# Swapping residues in an antibody against a YceI-like protein

The target was a YceI-like domain-containing protein from Arcicella.

Target sequence: MKKILLLLLTLSALESLYGQKIYISKSSSVKLFSEAPLEDISTNNKSSKLIIDFEKQEIAVKIPMNKFVFPNKLMETHFKESYAESTIYPYATFKGFFNKKVDLTKSANISISATGMLNIHGVTKMEIIEGRLVIDPNKRTIIIDSNFRVKLDDFDMKVPKVLSYKIAENVEVTTHFVLTPILGELNGTNHLTQNTQY

Starting antibody Fv, with VH and VL each numbered sequentially: VH: QVQLQQSGPELVKPGASVKMSCKASGYASLLDGLGWVKQRTGQGLEWIGEINPGLDYTYYNEKFKDKATLTADKSSNTAYMQLSSLTSEDSAVYFCARKSFSLWGSLAYWGQGTTVTVSS VL: DIELTQSPASLSASVGETVTITCRASGNVKDFLAWYQQKQGKSPQLLVYKASNLADGVPSRFSGSGSGTQYSLKINSLQPEDFGSYYCQHSKNEGSITFGGGTKLEIK

In silico complex, binder last:
């Protein structure tokens, strides 16, 4: 009786793990690029979080604005203080719905688009963001890539006159997120995040 | 259909703490937050803050950051608010409400409220 | 932070009348504004979201309008069940919610 009950409990847990439709980013890269007459400007943010629900077709991204790393520390300070005002607006966010129902059991490399609210510098704008989804069911890993452009003026981010020739008003955004199942985040690979389970 | 069920009324002494709950049933969304609203007798509505367990963040109105603590049990769809160092100013009805992404941050669903009475 | 100033603070009207409640924002809220009805002893209920969209189940005699810093809730052909308090609300996606001070609507 005890062995049969234990086996049934373990089978139920295994079924829950295989049925999970919610993935969370294990690693992230959000790169900003701005072409400038004297020098191209590039920065990276590796501290962003993405979560996606493939059943409900929901996606959410949170980008800590104070975690963008610039090669030039003076420019990094100007970005945080003058452009982003990251003390007042600590995060950029995207929340939305993507356009395809996805079979997580099959390898795939597909285009998707998400329609949602992009919030930068306290300004919200409806956007359609195109991306690519790569599914590896054997590793239980999903990669999401996107490339899009942001006009700083659309988000009330004024380019200071002294820096106007160094950072264009159009910024190219390139994202790369590696995702694992949220239950696997708790149980897989020996890293348990006890208080952030969902 | 989403429903929010709050814990029952509390009668507490000054200086104590109280912890109340808000359990959601029905459809849950990663994009929605669960907010808390204070209303004193004959007064308007005050925003306390919100928690989004899906995105792992909590936001507090500055007025309440030293008064309220928001937590959640993600597996049971239950949120909690603890109020500390209670005074008569904390006597109020406290509502939980779902902040709906698809309704542009509107509070689409409300709990029935928890009445807290602080008396000596 | 955005402040919402609601007027009037109280209002008396008869059944069948049309009333308008206004909400002024201290800055441009870009139509992220909602309206709620609260009857005595009850929870608030959503009436209007995104300035002008009626929530499900709300009678068509309610309407929201406005833009920028000026918003209004209009109730046509007032019914006995419409008395209570009305609140406007502004919400940021990842930020604070702000409520107006409320308008108490009393039926004559």
């Amino acid at each position: 009786m005890k062995k049969i009950l234990l086996l049934l409990l373990t089978l139920s847990a295994l079924e829950s793990l295989y049925g999970q439709k919610i993935y969370i980013s294990k690693s992230s890269s959000v790169k900003l690029f701005s072409e400038a007459p004297l020098e191209d400007i590039s920065t990276n943010n590796k501290s962003s979080k993405l979560i996606i629900d493939f059943e409900k077709q929901e996606i959410a991204v949170k980008i800590p604005m104070n975690k963008f790393v610039f090669p030039n520390k003076l420019m990094e300070t100007h970005f945080k203080e003058s452009y982003a005002e990251s003390t007042i607006y600590p995060y950029a966010t995207f929340k939305g719905f993507f356009n395809k129902k996805v079979d997580l059991t099959k390898s795939a490399n597909i285009s998707i688009s998400a329609t949602g609210m992009l919030n930068i510098h306290g300004v919200t704008k409806m956007e359609i963001i195109e991306g690519r989804l790569v599914i590896d069911p054997n590793k239980r890993t999903i990669i999401i890539d996107s490339n899009f452009r942001v006009k700083l003026d659309d988000f009330d981010m004024k380019v200071p006159k002294v820096l106007s020739y160094k950072i264009a008003e159009n910024v190219e955004v390139t994202t790369h997120f590696v995702l694992t199942p949220i239950l696997g985040e708790l149980n897989g690979t020996n890293h348990l995040t006890q208080n952030t389970q969902y | 259909q989403v429903q929010l069920q709050q814990s029952g009324p509390e009668l507490v002494k000054p200086g104590a703490s109280v912890k109340m709950s808000c359990k959601a049933s029905g459809y849950a969304s990663l994009l929605d937050g669960l907010g808390w609203v204070k209303q004193r007798t004959g007064q308007g509505l005050e925003w306390i803050g919100e928690i989004n367990p899906g995105l792992d963040y909590t936001y507090y109105n500055e007025k309440f950051k030293d008064k309220a603590t928001l937590t959640a049990d993600k597996s049971s769809n239950t949120a909690y608010m603890q109020l500390s160092s209670l005074t008569s100013e904390d006597s109020a009805v406290y509502f939980c409400a779902r902040k709906s992404f698809s309704l542009w941050g509107s509070l689409a669903y409300w709990g029935q409220g928890t009445t807290v009475t602080v008396s000596s | 932070d955005i402040e919402l100033t609601q007027s009037p603070a109280s209002l008396s009207a008869s059944v069948g009348e049309t009333v308008t409640i206004t909400c002024r924002a201290s800055g441009n809220v870009k139509d992220f504004l909602a309206w709620y009805q609260q009857k005595q002893g009850k929870s608030p209920q959503l009436l209007v979201y995104k300035a002008s969209n009626l929530a499900d189940g709300v009678p068509s005699r309610f309407s929201g309008s406005g833009s920028g810093t000026q918003y209004s809730l209009k109730i046509n052909s007032l019914q006995p069940e419409d008395f209570g308090s009305y609140y406007c609300q502004h919400s940021k996606n990842e930020g604070s919610i702000t409520f107006g001070g409320g308008t108490k609507l009393e039926i004559k």

All structures and outcomes here came from computational prediction rather than measurement, and real binding may differ.

## VH Y27->K + VH A28->E + VH L55->K

This mutant was predicted to perform far worse than the running best, at this point the starting design. VH Y27 and A28 in CDR-H1 had engaged target K56, while VH L55 in CDR-H2 lay against target A60 and K95. The mutant could not be placed reliably, perhaps because the new lysines faced target lysines.

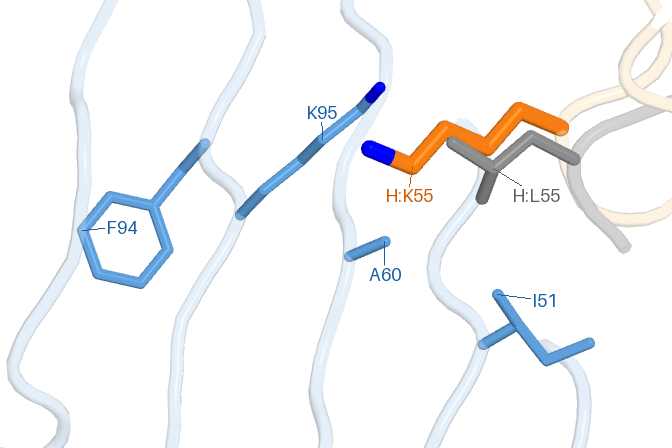
VH L55->K is overlaid on the earlier pose near target I51, A60 and K95, with the old side chain gray, the new one orange and target residues blue. Throughout, dashed lines are the polar contacts of just the one model drawn; the text counts only contacts that most of the models share.

## VH S29->D + VH Y57->H + VL E94->A

Under these swaps, predicted affinity fell sharply, and no dependable pose emerged. VH S29 had hydrogen-bonded to target E58, which would likely repel an aspartate. VL E94 in CDR-L3 had formed a salt bridge with target K95, something alanine cannot do. VH Y57 had been marginal.

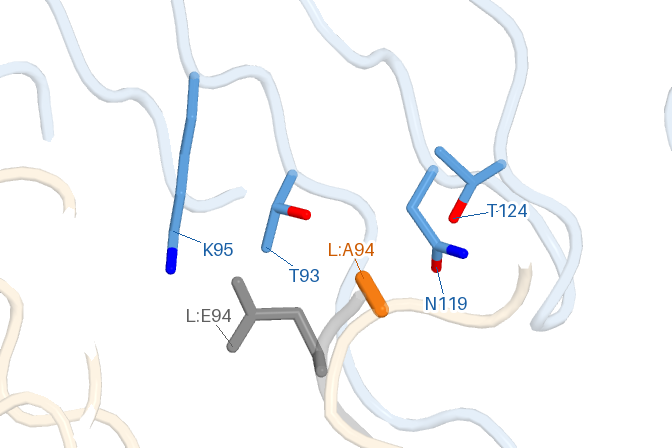
VL E94->A is shown with target T93, K95 and N119.

## VH L30->V + VH P53->L + VH F101->W

With these swaps, the antibody was expected to bind about as before. VH V30 kept the contact with target I51 and the backbone hydrogen bond to E58, and VH 53 still had no steady contact. In CDR-H3, VH W101 covered target K95, G96, F97 and M117 as phenylalanine had, adding a hydrogen bond to K95's backbone without net benefit.

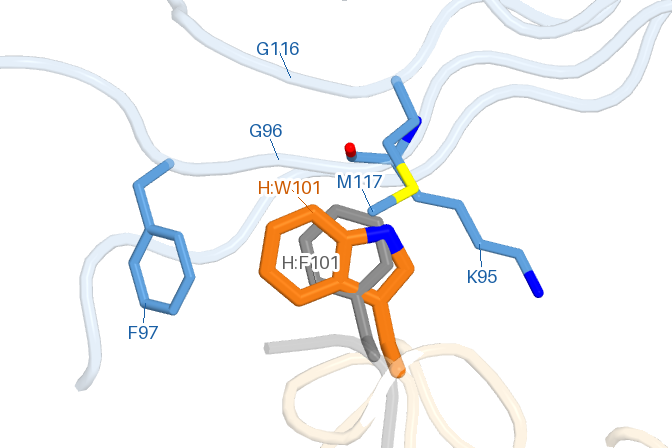
VH F101->W is shown with target K95, G96, F97 and M117.

## VH G54->R + VH F101->G + VL F32->G

This mutant's affinity, as modelled, was far lower than the running best's, and its pose was uncertain. The glycines removed rings that had flanked target M117, including CDR-L1's F32, which also touched target T124. Losing that nonpolar surface probably hurt, though the bulky arginine at VH 54 may have too.

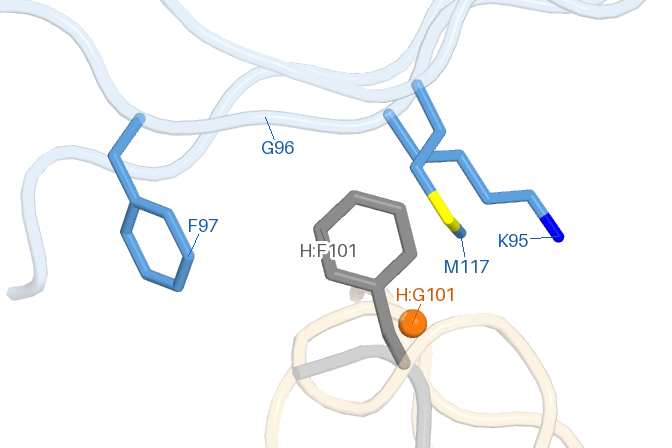
VH F101->G is shown with target G96, F97 and M117.

## VH L31->Y + VH P53->M + VH L55->A

The computed outcome was a large loss of binding, with no trustworthy pose. VH L31 had nestled against target E58, K95, G96 and F97, where tyrosine may have been too large. Alanine at VH 55 also offered less surface to target A60.

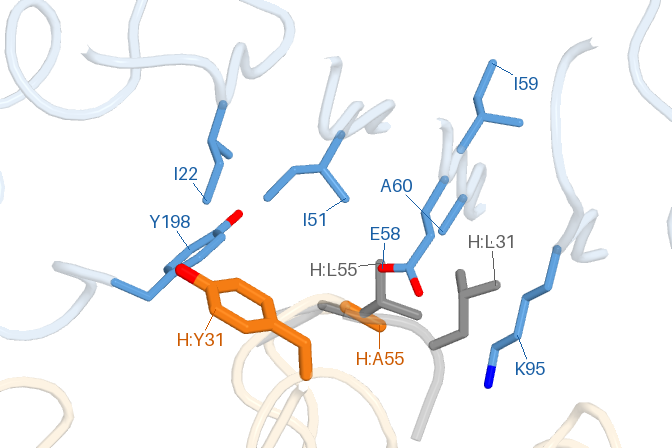
VH L31->Y and L55->A are overlaid on the earlier pose near target E58, A60 and K95.

## VH N52->W

The predicted effect of VH N52->W was stronger binding. Asparagine in CDR-H2 had only grazed target K95, whereas tryptophan rested against A60, T93 and K95, plausibly filling unused space. The pose shifted, bringing VH L55 against target K49, V61 and K62. This mutant became the running best.

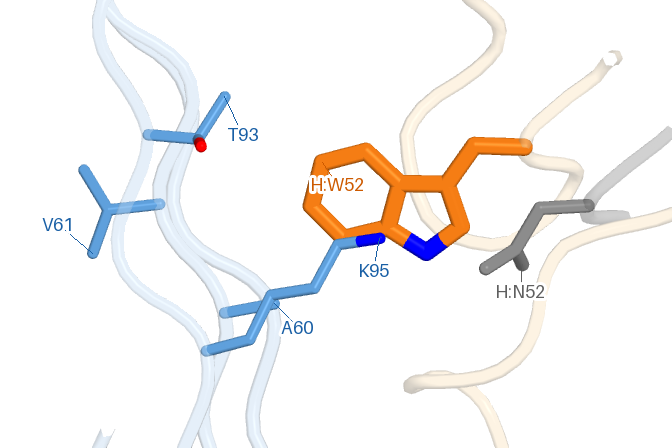
VH N52->W is shown with target A60, T93 and K95.

## VH S29->N + VH L31->Y

This mutant was predicted to perform worse than the running best, and it adopted a different pose. VH N29 lost serine's hydrogen bond to target E58. VH Y31 lost leucine's contact with target F97 and its backbone hydrogen bond to K95, suggesting a poorer fit.

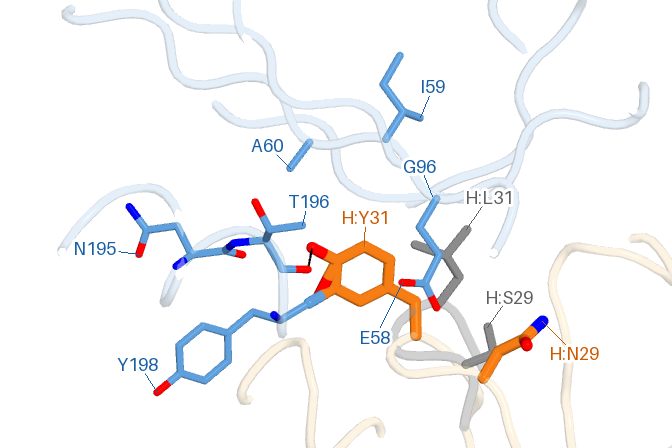
VH L31->Y and S29->N are shown near target E58, A60 and G96, with the old binder overlaid on the new pose.

## VH L31->T + VH G54->E

Under this pair, computed affinity dropped steeply, and the pose was unresolved. Threonine, shorter and more polar, probably could not fill VH L31's place beside target G96 and F97. Glutamate also put a charge where VH G54 had skimmed the nonpolar target I51.

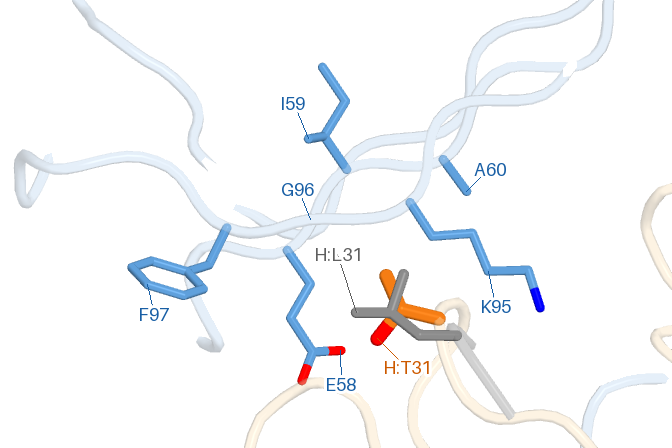
VH L31->T is shown with target E58, K95, G96 and F97.

## VH L31->F + VL E94->W

Carrying these swaps, the antibody was expected to bind far less readily, and no convincing pose appeared. Phenylalanine kept VH 31 nonpolar but changed its shape, while tryptophan at VL 94 removed the charge that paired with target K95. Either could have been responsible.

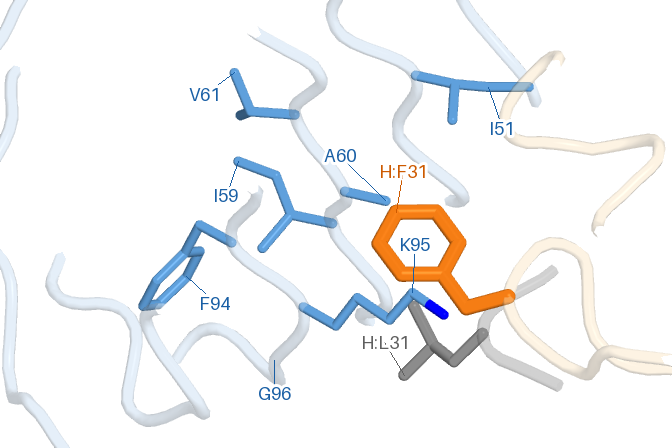
VH L31->F is overlaid on the earlier pose near target A60, K95 and G96.

## VH L30->I + VH W52->Y

This mutant's modelled affinity was higher than the running best's. VH I30 retained target I51 and E58 and also reached I52 and D53. VH Y52 kept only target K95, but as the pose shifted, VH Y57 hydrogen-bonded to that lysine and VH Y59 met target Y91. These gains apparently outweighed lost contacts, including VL E94's with target N119, and both swaps were carried forward.

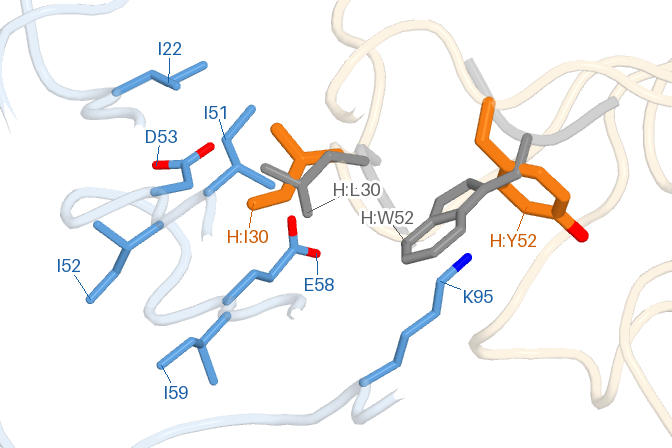
VH L30->I and W52->Y are shown with target I51, I52, E58 and K95.

## VH G54->A + VH F101->V + VL N93->R

The predicted outcome was a gain in binding. VH A54 made a backbone hydrogen bond to target K49. The smaller VH V101 gave up target G96 but kept K95, F97 and M117. In CDR-L3, VL R93 traded asparagine's hydrogen bonds to target G122 and T124 for bonds to Y89 and the H121 backbone, plus a salt bridge with D156. That charge pairing may have helped, though no swap was tested alone. All three entered the running best.

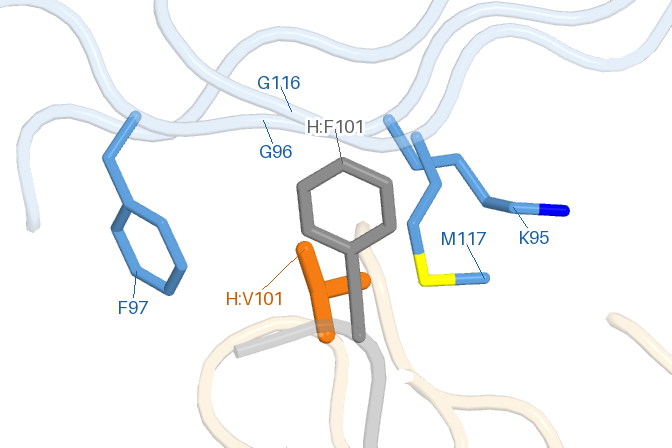
VH F101->V is shown near target K95, F97 and M117, with the old binder overlaid on the new pose.

## VL F32->W + VL E94->L

The expected effect of this pair was much weaker binding, with no reliable pose. VL F32 had lain along target T124, K125 and M126, where tryptophan may have been too bulky. Leucine at VL 94 forfeited the salt bridge to target K95.

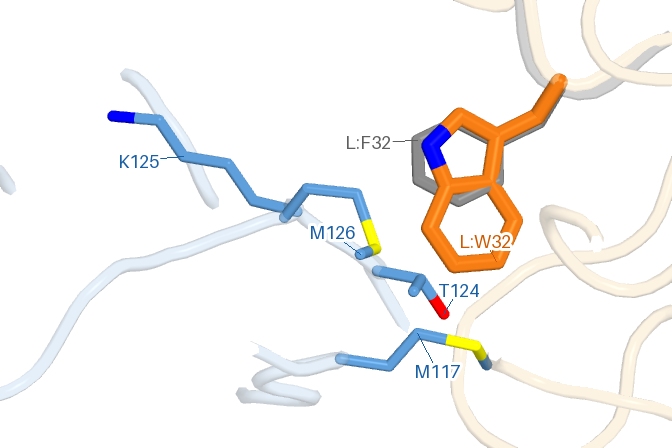
VL F32->W is overlaid on the earlier pose near target T124, K125 and M126.

## VH S29->W + VH L55->Y + VL S91->E

This mutant was predicted to perform far worse than the running best. VH W29 lost the hydrogen bond to target E58, VH Y55 lay against target K49, I51 and K62 but left A60, V61 and K95, and VL E91 found no steady partner. The shifted pose broke CDR-H1's backbone hydrogen bonds to target K56 and E58 and put VH K99 near target K95, a probable repulsion.

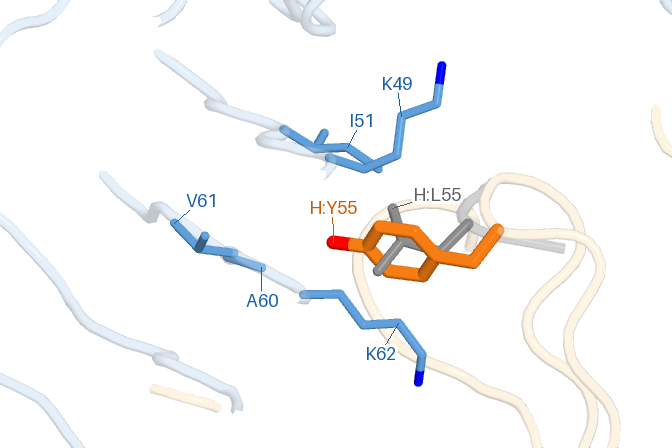
VH L55->Y is shown near target K49, A60 and K62, with the old binder overlaid on the new pose.

## VH Y52->W + VL E94->I

Under these swaps, expected affinity fell heavily, and the pose became uncertain. Tryptophan at VH 52 had served well earlier, so suspicion fell on VL I94, which could not pair with target K95's charge. Still, tryptophan may not have suited the newer surroundings.

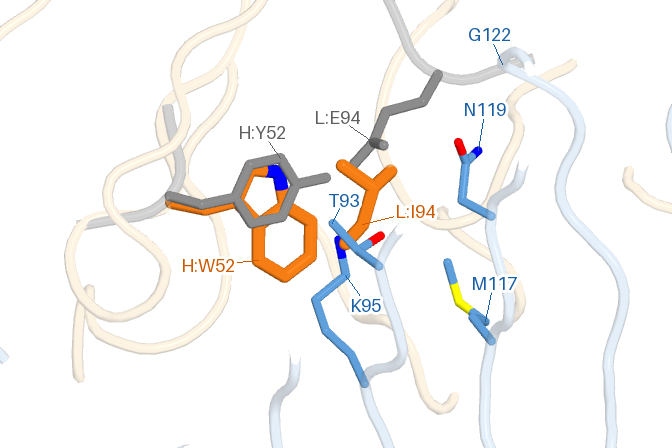
VL E94->I and VH Y52->W are overlaid on the earlier pose near target T93, K95 and N119.

## VH Y59->F

With VH Y59->F, the antibody was predicted to bind much as before. Tyrosine in CDR-H2 had leaned on target P90, while phenylalanine merely brushed I88. Neither the hydroxyl nor that contact seemed important.

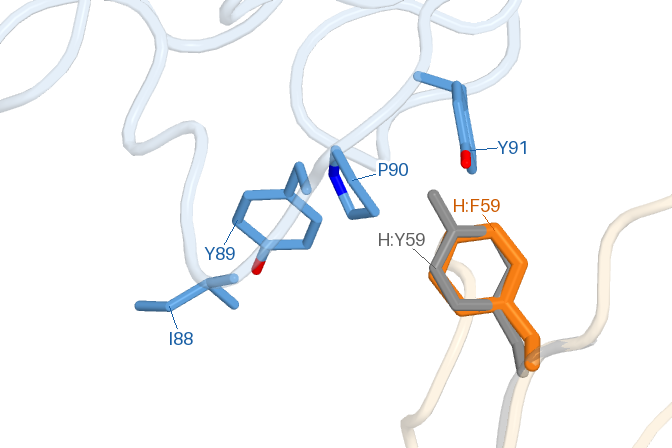
VH Y59->F is shown with target I88 and P90.

## VH G105->N

The VH G105->N mutant's modelled affinity about matched the running best's. This CDR-H3 position stayed on the fringe, near target M117. VH W104 and VL F32 gained contact with M117, while VH V101 lost it and VL F32 left target M126, apparently an even trade.

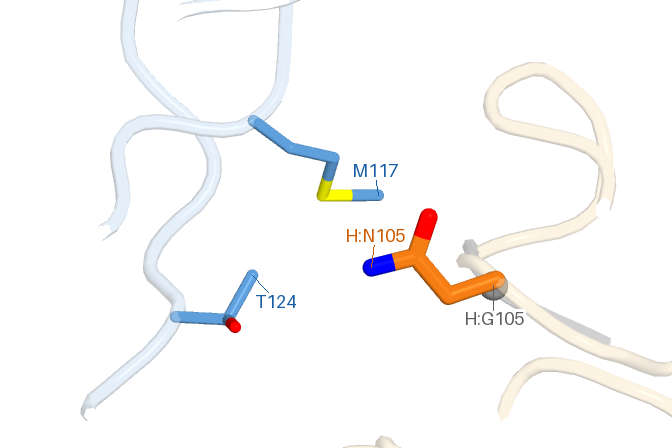
VH G105->N is shown with target M117 and T124.

## VH S29->D + VH L55->Y + VL E94->N

The computed outcome was a severe loss of binding, without a credible pose. Aspartate at VH 29 risked repelling target E58, tyrosine replaced VH L55's fit against target A60 and V61, and neutral VL N94 could form no salt bridge with target K95.

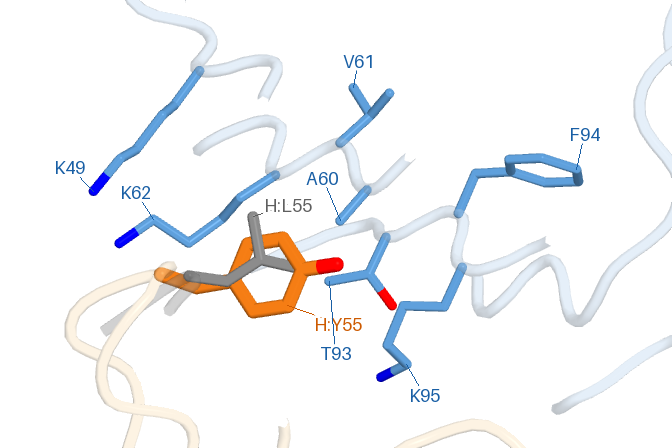
VH L55->Y is overlaid on the earlier pose near target A60, V61 and K62.

## The best design

The best design carried VH L30->I + VH N52->Y + VH G54->A + VH F101->V + VL N93->R. It was predicted to bind far better than the start, with a confidently modelled interface.

Final sequence: VH: QVQLQQSGPELVKPGASVKMSCKASGYASILDGLGWVKQRTGQGLEWIGEIYPALDYTYYNEKFKDKATLTADKSSNTAYMQLSSLTSEDSAVYFCARKSVSLWGSLAYWGQGTTVTVSS VL: DIELTQSPASLSASVGETVTITCRASGNVKDFLAWYQQKQGKSPQLLVYKASNLADGVPSRFSGSGSGTQYSLKINSLQPEDFGSYYCQHSKREGSITFGGGTKLEIK

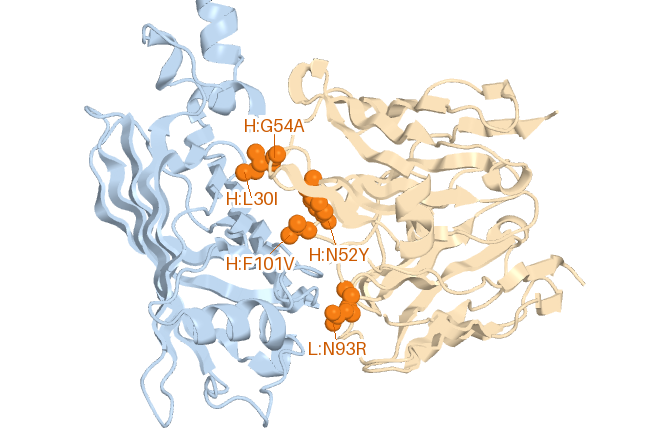
The final complex is shown with the target pale blue, the binder pale orange and the changed side chains as orange spheres.

## What this target wants

The predictions favored surrounding target K95 with leucines at VH 31 and 55, aromatic rings at VH 52 and 57, and glutamate at VL 94. Only the gain from a ring at VH 52 was isolated by a single swap.

They also favored serine at VH 29 for target E58, a branched nonpolar residue at VH 30 for target I51, and phenylalanine at VL 32 along target T124 to M126. VH 101, facing target F97 and M117, accepted nonpolar side chains from valine to tryptophan. The best design paired arginine at VL 93 with target D156 and kept VH 54 small. VH 59 and 105 tolerated the swaps tried.

The predictions argued against replacing VH S29, L31 or L55, or VL F32 or E94. Every mutant that did so fared worse, although each carried several swaps, so the blame was shared. Like charges facing target E58 or the lysines, and glycines in place of interface rings, also looked best avoided.